# Side-chain substitutions in an antibody Fv against thioredoxin

The target was a thioredoxin from Myxococcota, a member of a family known for thiol–disulfide exchange. The site considered here took in the tryptophan beside the active-site cysteines, together with neighbouring loops, strands and helices.

Target sequence: MIRKCLSCGAKNRVPPDRLHQGPTCGQCKASLGPLDHPVALAHERGFDEFVRGASLPVLVDFWAPWCGPCRIVGPELEKLAKKHAGKLVVAKLNTEDVPAVARRFQISSIPTMVLFRAGKEAQRLSGAMPANAIEAELGL

Starting Fv: VH: EVQLVQSGAEVKKPGASVKVSCKASGYDFFVGAIHWVRQAPGQGLEWIGGIYPLFNVAIYRRKFQGRVTMTADTSTSTVYMELSSLRSEDTAVYYCARRRNGELDYWGQGTLVTVSS VL: DVQVTQSPSSLSASVGDRVTITCRSSQSVSFSYHGIGLSWYLHKPGKAPQLLIYEASTRASGVPDRFSGSGSGTDFTLTISSLQPEDFATYYCMQAEYLPVTFGQGTKVEIK

Predicted complex (target, then binder):
Amino acid sequence: MIRKCLSCGAKNRVPPDRLHQGPTCGQCKASLGPLDHPVALAHERGFDEFVRGASLPVLVDFWAPWCGPCRIVGPELEKLAKKHAGKLVVAKLNTEDVPAVARRFQISSIPTMVLFRAGKEAQRLSGAMPANAIEAELGL
Amino acid sequence: EVQLVQSGAEVKKPGASVKVSCKASGYDFFVGAIHWVRQAPGQGLEWIGGIYPLFNVAIYRRKFQGRVTMTADTSTSTVYMELSSLRSEDTAVYYCARRRNGELDYWGQGTLVTVSS
Amino acid sequence: DVQVTQSPSSLSASVGDRVTITCRSSQSVSFSYHGIGLSWYLHKPGKAPQLLIYEASTRASGVPDRFSGSGSGTDFTLTISSLQPEDFATYYCMQAEYLPVTFGQGTKVEIK
């Protein structure tokens, strides 16, 4: 993924297998910080590479723009991404754009959140709920 | 190339129903949704509703709830919009359009539906 | 429902003029999780509408550079920097962040 340095503005490529290592800017050596906001997975290849390569658990939100309950869960997932930065990565996948992944994981309703550990599905939740309920159900 | 091809013009009497087809080609039919928009003579664009083929879910503007039904046939990549209990004010050009990323990026050619006694 | 109001309702302009059309939504259609749910369309009689701008400011494929969009929250603008003969049409903004999807009333751009 590409992350912009807040100190110098340089764009830095951070591979998923190094998310736990506290990446630094290649230009100015400032810390980029842990990933603290949801990452958009825009295509099937990007999904596969990110989820398979990630060194942290990845919570993927399967959503769509027409989905009212998805609007409720989005802000809650932003809270989780910030709270668990460095321990969990939150990602989002728009099922309108990437239906192949939704079909492969048999997503039958949205929102559905799927927790991946070491590239494999560990748990899933469907429906809108607050961040603390998501944590409780997924043991985060 | 993405194409949406609609069925031909229709003339109906008040109280009848009309069923307009929209055949999609040039993309994975499960990408996005098909939405319907109409324009009555001298009026602006009015959203009717949409159908999301991946989940077989249809959403309708409240004004049309109970009079409109949208269905998808995945084997032919075709969406149908049926509007019942037609009134003269339903006279309009009806467009289907693919919704992707919140925008209507490809549009059908339009189908004129005329409701007259 | 989210109301979307365009200004002006119509305008007369000459080829080469700079044209500005505004669009105001009754509530914010900018959200960081889902992007900006505001787009602009061109519509000519007898033809299907054509997408010009999506996510408030991104030009659709094949749309000339003279078209630009800006704005966030509730206030949005479409600008045509140098009007061409093919640009005389009706322009619509559309919000799709909330259901129902709603269009502005349209702005008719006529030749002077």
């Amino acid at each position: 993924m590409i992350r912009k340095c807040l100190s110098c503005g340089a764009k830095n490529r951070v591979p998923p297998d190094r998310l736990h290592q506290g990446p630094t800017c290649g230009q100015c050596k400032a810390s980029l910080g842990p990933l603290d906001h949801p990452v958009a997975l825009a295509h099937e290849r990007g999904f596969d590479e990110f989820v398979r390569g990630a060194s942290l658990p990845v919570l993927v939100d399967f959503w769509a723009p027409w989905c009212g309950p998805c609007r409720i869960v989005g802000p809650e997932l932003e809270k989780l991404a910030k709270k668990h930065a460095g321990k969990l990565v939150v990602a989002k996948l728009n099922t309108e754009d990437v239906p192949a992944v939704a079909r492969r994981f048999q997503i039958s309703s949205i929102p559905t959140m799927v927790l991946f550990r070491a590239g494999k599905e560990a748990q899933r939740l469907s429906g809108a709920m607050p961040a603390n309920a998501i944590e409780a159900e997924l043991g985060l | 190339e993405v194409q949406l091809v609609q069925s031909g013009a229709e003339v109906k009497k008040p109280g009848a129903s009309v069923k307009v087809s929209c055949k999609a080609s040039g993309y994975d039919f499960f990408v996005g949704a098909i939405h319907w928009v109409r324009q009555a003579p001298g009026q602006g664009l009015e959203w009717i509703g949409g159908i999301y083929p991946l989940f077989n879910v249809a959403i309708y503007r409240r004004k049309f709830q109970g009079r409109v039904t949208m269905t998808a046939d995945t084997s032919t990549s075709t969406v149908y919009m049926e509007l019942s209990s037609l009134r003269s004010e339903d006279t309009a050009v009806y467009y289907c359009a693919r919704r992707r990323n919140g925008e209507l990026d490809y549009w059908g050619q339009g189908t004129l539906v005329t409701v007259s006694s | 429902d989210v109301q979307v109001t365009q200004s002006p309702s119509s305008l007369s302009a000459s080829v080469g003029d700079r044209v500005t059309i505004t669009c105001r939504s009754s509530q914010s259609v900018s959200f960081s999780y889902h992007g900006i749910g505001l787009s602009w369309y061109l519509h000519k009689p007898g033809k299907a509408p054509q997408l010009l701008i999506y996510e408030a400011s991104t030009r659709a494929s094949g749309v000339p550079d003279r078209f630009s969009g800006s704005g966030s929250g509730t206030d949005f603008t479409l600008t045509i920097s140098s009007l061409q003969p093919e640009d005389f049409a009706t322009y619509y903004c559309m919000q799709a962040e909330y259901l129902p999807v709603t269009f502005g009333q349209g702005t008719k751009v006529e030749i002077k």

All structures and binding outcomes described here were computed, and none was measured. The prefixes H: and L: mark the antibody's heavy and light chains, each numbered sequentially, and unprefixed residues belong to the target. Each variant was built on the best design so far, called the template. The first template, the starting Fv, had no reliably predicted binding mode.

## G to R at position H:32

In short, this substitution likely worsened binding. Arginine brought bulk and charge where glycine had no side chain, but neither design could be placed confidently on the target, so contacts could not explain the result. The template was kept.

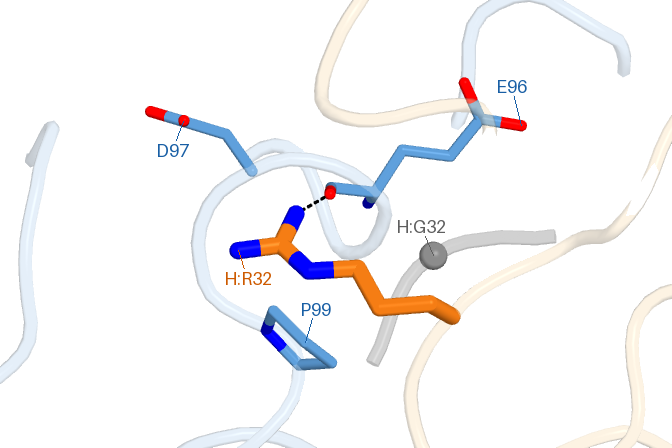
G to R at position H:32 near E96, D97 and P99, with the old binder superimposed on the new pose, the old residue gray, the new one orange and target residues blue. In every panel, a dashed line is a polar contact in that particular model; the description keeps to bonds found in a majority of the models.

## V to Y at position H:57 and S to E at position L:32

With these substitutions, the predicted hold on the target loosened. Both enlarged a side chain, and one added negative charge. The binding geometry remained uncertain, and neither was retained.

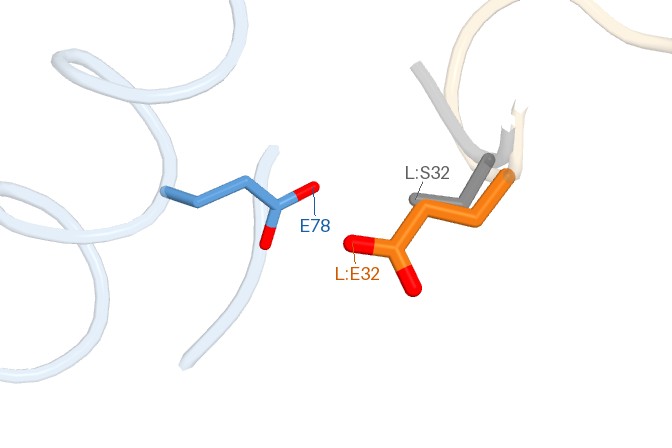
S to E at position L:32, shown with target E78.

## F to H at position H:30 and R to H at position H:100

According to the model, this pair probably impaired recognition. Histidine offered less hydrophobic surface than phenylalanine and lacked the dependable charge of arginine, although no trustworthy pose showed whether either difference mattered. The template stood.

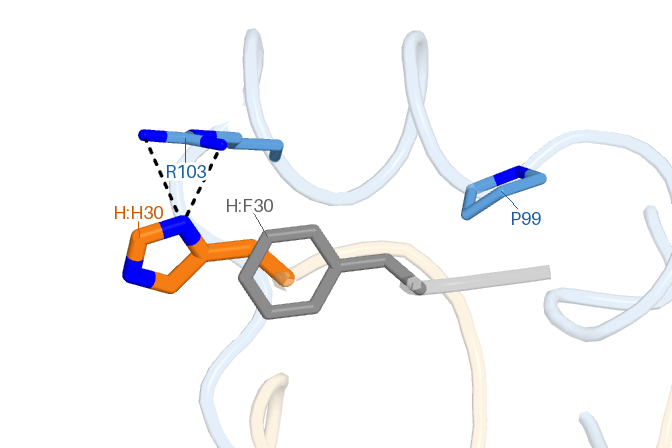
F to H at position H:30, shown with target P99 and R103.

## F to N at position H:55 and H to D at position L:34

This variant was a weaker predicted binder than the template and was set aside. Rings in CDR-H2 and CDR-L1 gave way to small polar groups, but the complex was again too uncertain to interpret.

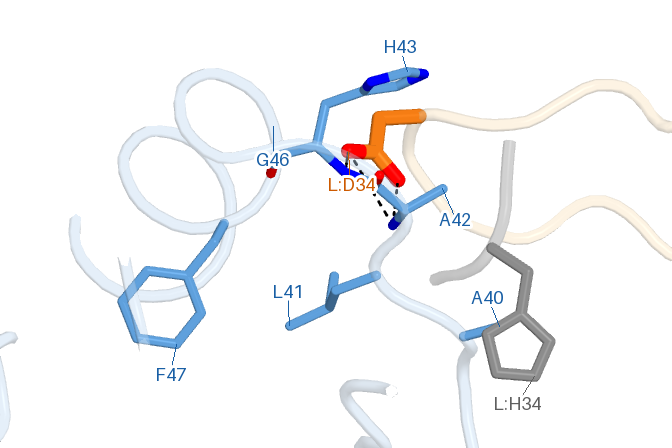
H to D at position L:34, with the old binder superimposed on the new pose, shown with target L41, H43 and F47.

## G to A at position H:102 and E to F at position L:97

Together, these substitutions were a predicted gain for binding. The Fv now adopted a credible pose, in which L:F97 of CDR-L3 rested against P65, while H:A102 made no consistent contact with the target.

Aromatic rings pack well against proline, and alanine can restrict a loop that glycine leaves flexible. Either effect might have contributed, since the substitutions were not tested separately. Both entered the template.

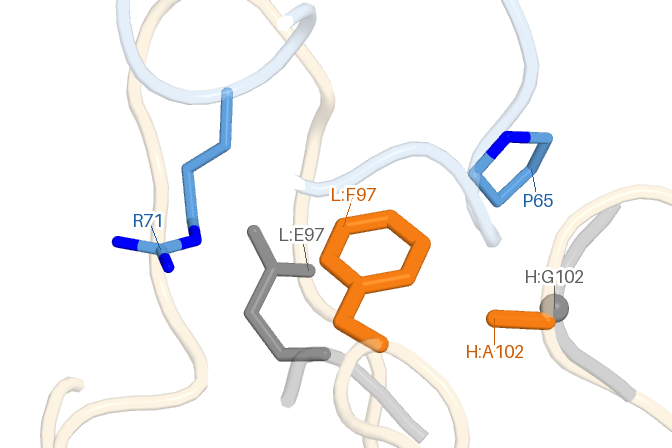
E to F at position L:97 and G to A at position H:102, shown with target P65 and R71.

## F to E at position H:30 and G to Y at position H:32

The verdict on this pair was that binding likely worsened. H:F30 had lain against P99 and R103 on a target helix, whereas glutamate formed a salt bridge with R103 and left P99. H:G32 had shared a backbone-to-backbone hydrogen bond with E96, which tyrosine merely grazed. The new ion pair apparently could not repay these losses, and the template was kept.

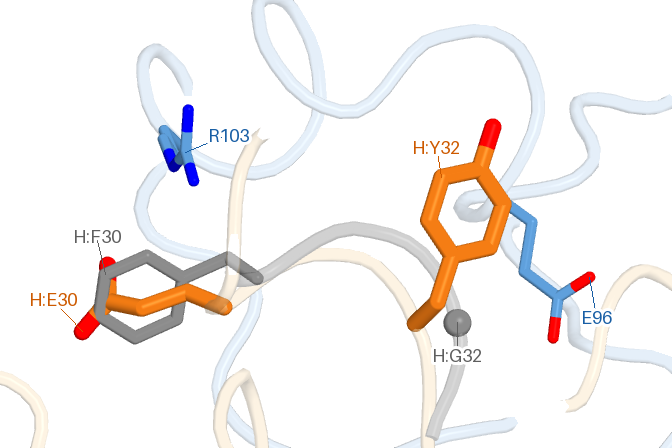
F to E at position H:30 and G to Y at position H:32, with the old binder superimposed on the new pose, shown with target E96 and R103.

## F to N at position H:30

With this single substitution, the modelled hold loosened greatly. The phenylalanine that had covered P99 and R103 was gone, and the Fv no longer had a dependable pose. A short amide was probably a poor replacement for a broad ring against proline and the hydrocarbon stem of arginine. H:F30 stayed.

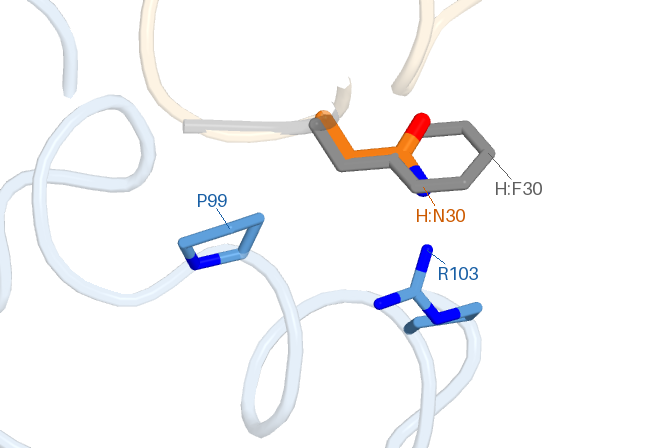
F to N at position H:30, shown with target P99 and R103.

## Y to R at position H:52 and R to N at position H:100

The model indicated that these substitutions probably impaired recognition. In the template, H:Y52 contacted W66 and E96, and H:R100 formed a salt bridge with D97. The variant could not be positioned reliably and was dropped. Removing the charge opposite D97 was a plausible cause, though the arginine at H:52 may also have interfered.

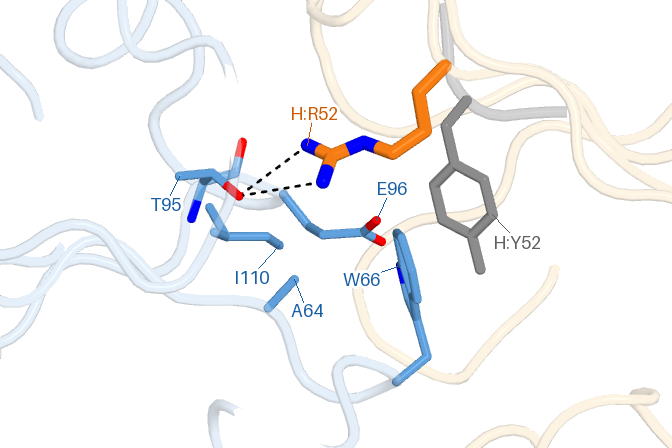
Y to R at position H:52, shown with target W66, T95 and E96.

## Y to S at position H:52 and L to M at position L:99

This variant was a stronger predicted binder than the template. Serine gave up the tyrosine's packing against W66 and E96, keeping only a light touch on W66. Meanwhile L:M99 settled against W66, which leucine had scarcely reached, and H:I59 joined it there. H:N101 lost its hydrogen bonds to N94 and E96.

A smaller residue on one chain and a flexible one on the other may have allowed a better fit around the tryptophan, outweighing the lost bonds. Neither could be credited alone, and both were carried forward.

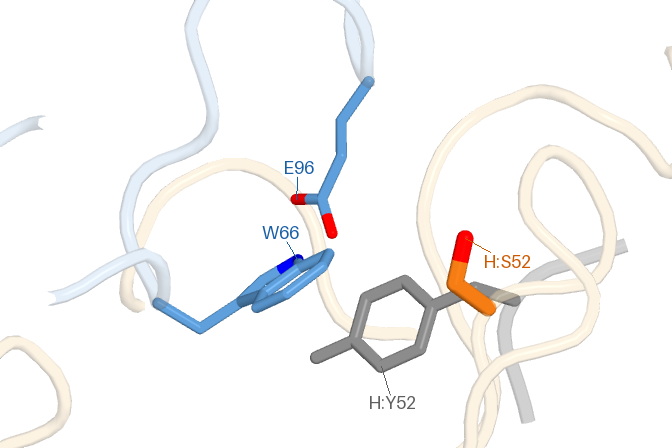
Y to S at position H:52, shown with target W66 and E96.

## R to E at position H:100

Put briefly, this substitution likely weakened binding. The salt bridge to D97 was replaced by two carboxylates lying close together, which presumably turned attraction into repulsion. The template kept its arginine.

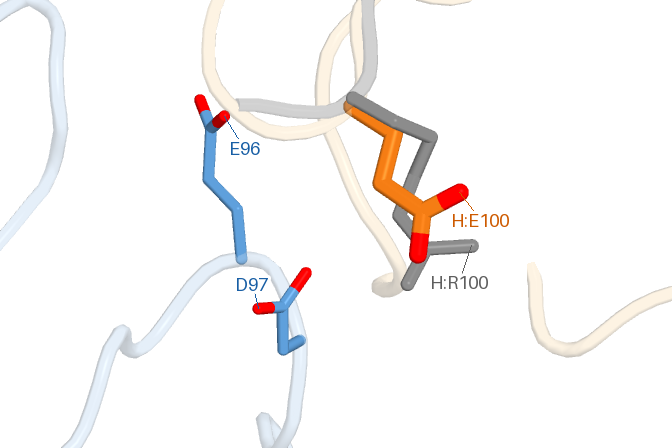
R to E at position H:100, shown with target E96 and D97.

## F to H at position H:55 and R to W at position H:99

With this pair, the predicted grip slackened sharply. H:F55 had nestled among W66, T95, S108 and I110, while H:R99 had only skimmed P65, W66 and E96. The variant had no well-defined pose and was discarded. A more polar ring at H:55, a bulky indole at H:99, or both could have disrupted the fit.

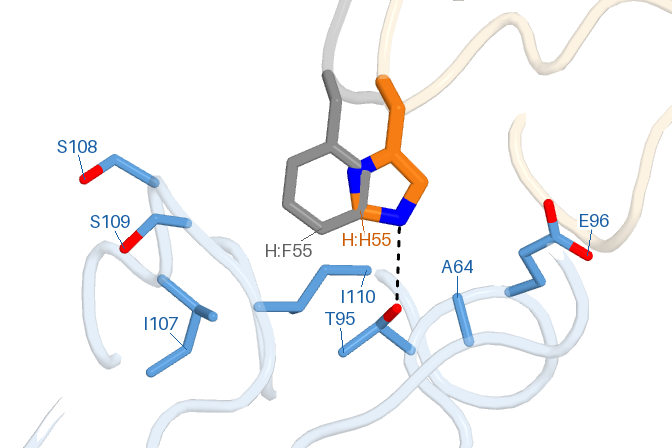
F to H at position H:55, shown with target T95, S108 and I110.

## F to L at position H:30 and N to G at position H:101

By the model's estimate, these substitutions probably impaired recognition. Leucine still met R103 but no longer covered P99, suggesting that hydrophobicity alone did not replace the ring. Glycine kept the asparagine's faint contacts with P65, N94 and E96 and lost the one with W63. The two effects were not separated, and the template stood.

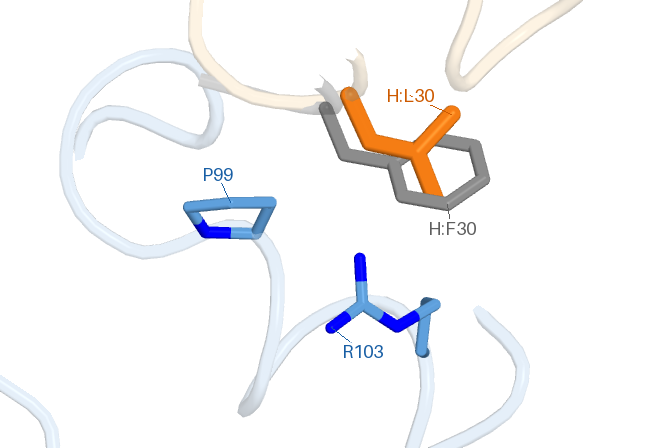
F to L at position H:30, shown with target P99 and R103.

## N to S at position H:101 and H to F at position L:34

This variant was about equal to the template in predicted binding. Serine, like asparagine, only brushed the surface around P65, N94 and E96. Phenylalanine preserved the histidine's packing against W63 and R71 and added C70, although it could not form a side-chain hydrogen bond. Both substitutions seemed tolerated, but neither was adopted.

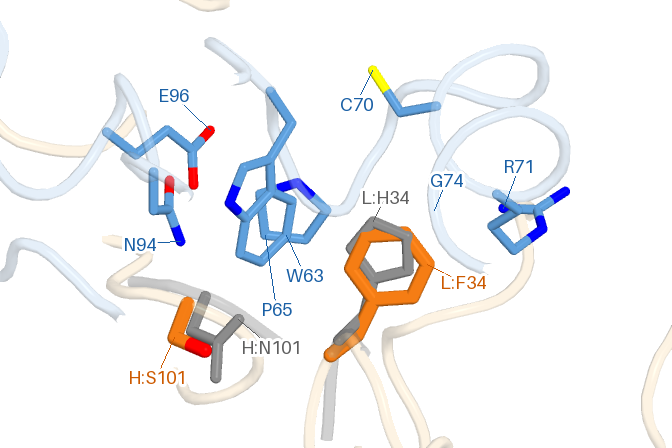
H to F at position L:34 and N to S at position H:101, shown with target W63, C70, R71, N94 and E96.

## N to G at position H:101 and Y to Q at position L:98

Taken together, these substitutions made little difference to computed binding. H:101 remained marginal, and glutamine kept only a trace of the tyrosine's contact with R71. The tolerance of H:G101 here suggested that H:L30 had been the costlier change in the earlier pair. The template was unchanged.

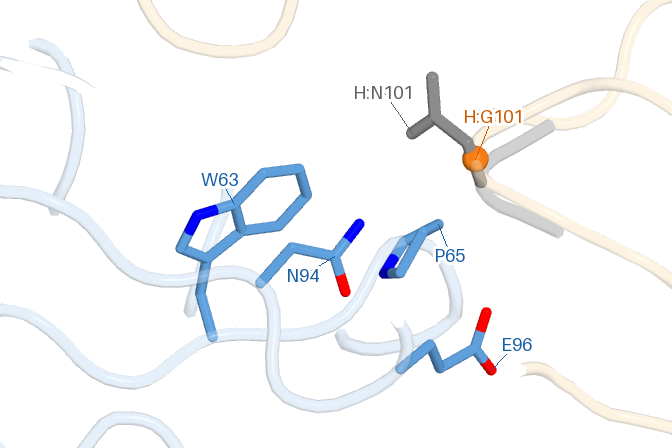
N to G at position H:101, shown with target W63, P65, N94 and E96.

## F to Q at position H:55

The likely result of this substitution was worse binding. Glutamine stayed against W66 but lost the packing with T95, S108 and I110. A narrow polar side chain apparently could not fill the space that the ring had occupied, and H:F55 was retained.

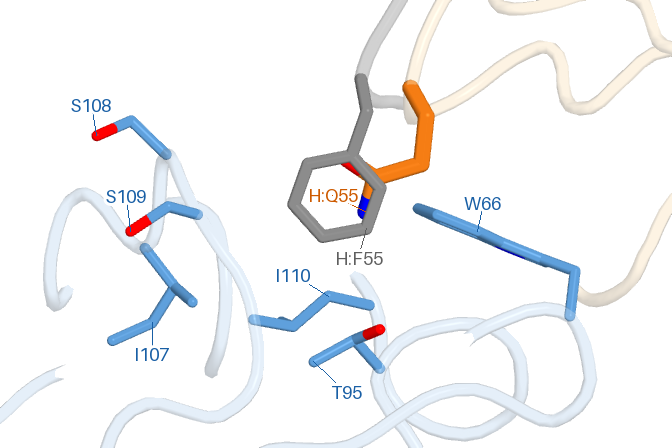
F to Q at position H:55, shown with target W66, T95, S108 and I110.

## F to D at position L:31

With this substitution, the predicted hold tightened greatly. Phenylalanine had leaned on R71, whereas aspartate made only glancing contact with R71 and P75. The surrounding interface shifted: L:F97 took up packing against R71 as L:Y98 released it, and H:V57 reached W66. H:R99 also came near R71, an unfavourable pairing of like charges.

The aspartate formed no salt bridge, and its direct contacts did not explain so large a gain. Removing the ring may have let neighbouring residues seat better, and the negative charge may have suited the surroundings of R71. L:D31 entered the template.

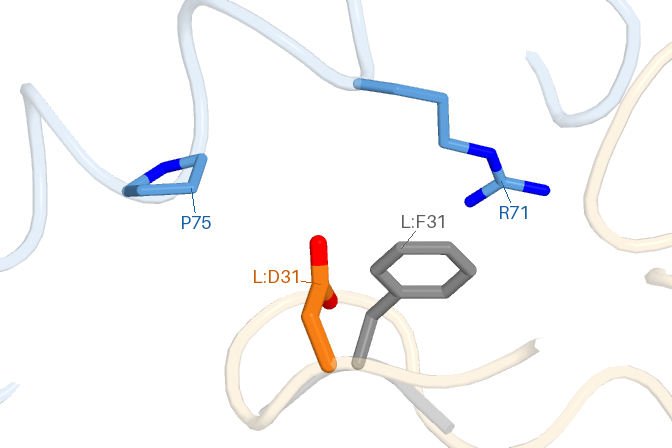
F to D at position L:31, shown with target R71 and P75.

## Y to S at position L:33 and M to T at position L:99

In the model, this pair probably impaired recognition severely. L:Y33 had lain among P38, G74, L77, E78 and K92 and formed a hydrogen bond to D61. Serine still made hydrogen bonds with E78 and K92 but lost the packing and the D61 bond. Threonine hardly reached W66, and L:H34 lost its hydrogen bond to the backbone of C70. Shortening the tyrosine removed the most contact, although either substitution could have contributed. Neither was kept.

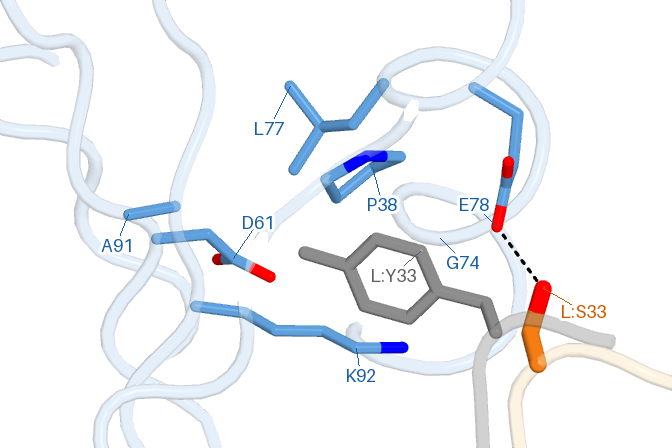
Y to S at position L:33, shown with target P38, D61, L77, E78 and K92.

## The resulting design and what the target favoured

The best design was the template that had acquired F to D at position L:31. It also carried Y to S at position H:52, G to A at position H:102, E to F at position L:97 and L to M at position L:99. It was predicted to bind far better than the starting Fv, through a confidently modelled interface.

Final Fv: VH: EVQLVQSGAEVKKPGASVKVSCKASGYDFFVGAIHWVRQAPGQGLEWIGGISPLFNVAIYRRKFQGRVTMTADTSTSTVYMELSSLRSEDTAVYYCARRRNAELDYWGQGTLVTVSS VL: DVQVTQSPSSLSASVGDRVTITCRSSQSVSDSYHGIGLSWYLHKPGKAPQLLIYEASTRASGVPDRFSGSGSGTDFTLTISSLQPEDFATYYCMQAFYMPVTFGQGTKVEIK

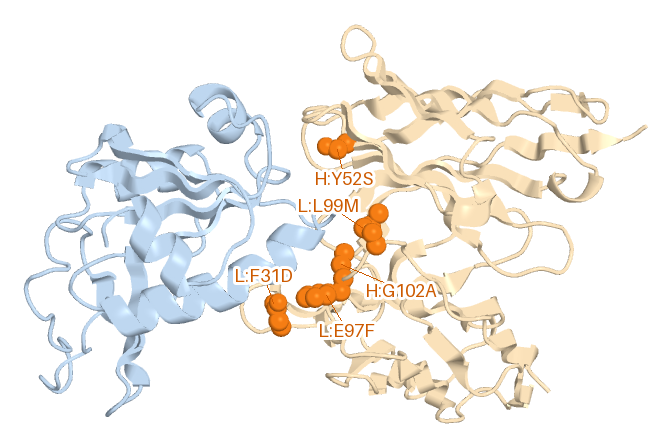
The final complex, with the target pale blue, the binder pale orange and the side chains that differ from the start as orange spheres.

The predictions favoured an interface anchored by aromatic rings: H:F30 against P99 and R103, H:F55 among W66, T95, S108 and I110, and L:Y33 beside L77 and E78 with a hydrogen bond to D61. At L:34, either histidine or phenylalanine appeared to suit W63 and R71. W66 was best surrounded by hydrophobic side chains, including H:V57, H:I59 and L:M99, in combination with a small residue at H:52.

Among the polar interactions, the predictions favoured a positive charge at H:100 opposite D97, and aspartate over phenylalanine at L:31 near R71. The best design also kept H:G32 and L:S32, small residues that formed hydrogen bonds with E96 and E78 respectively. The changes to avoid were polar replacements for the anchors at H:30 and H:55, an acid facing D97 and, on the evidence of paired substitutions only, shortening L:Y33 or enlarging H:G32.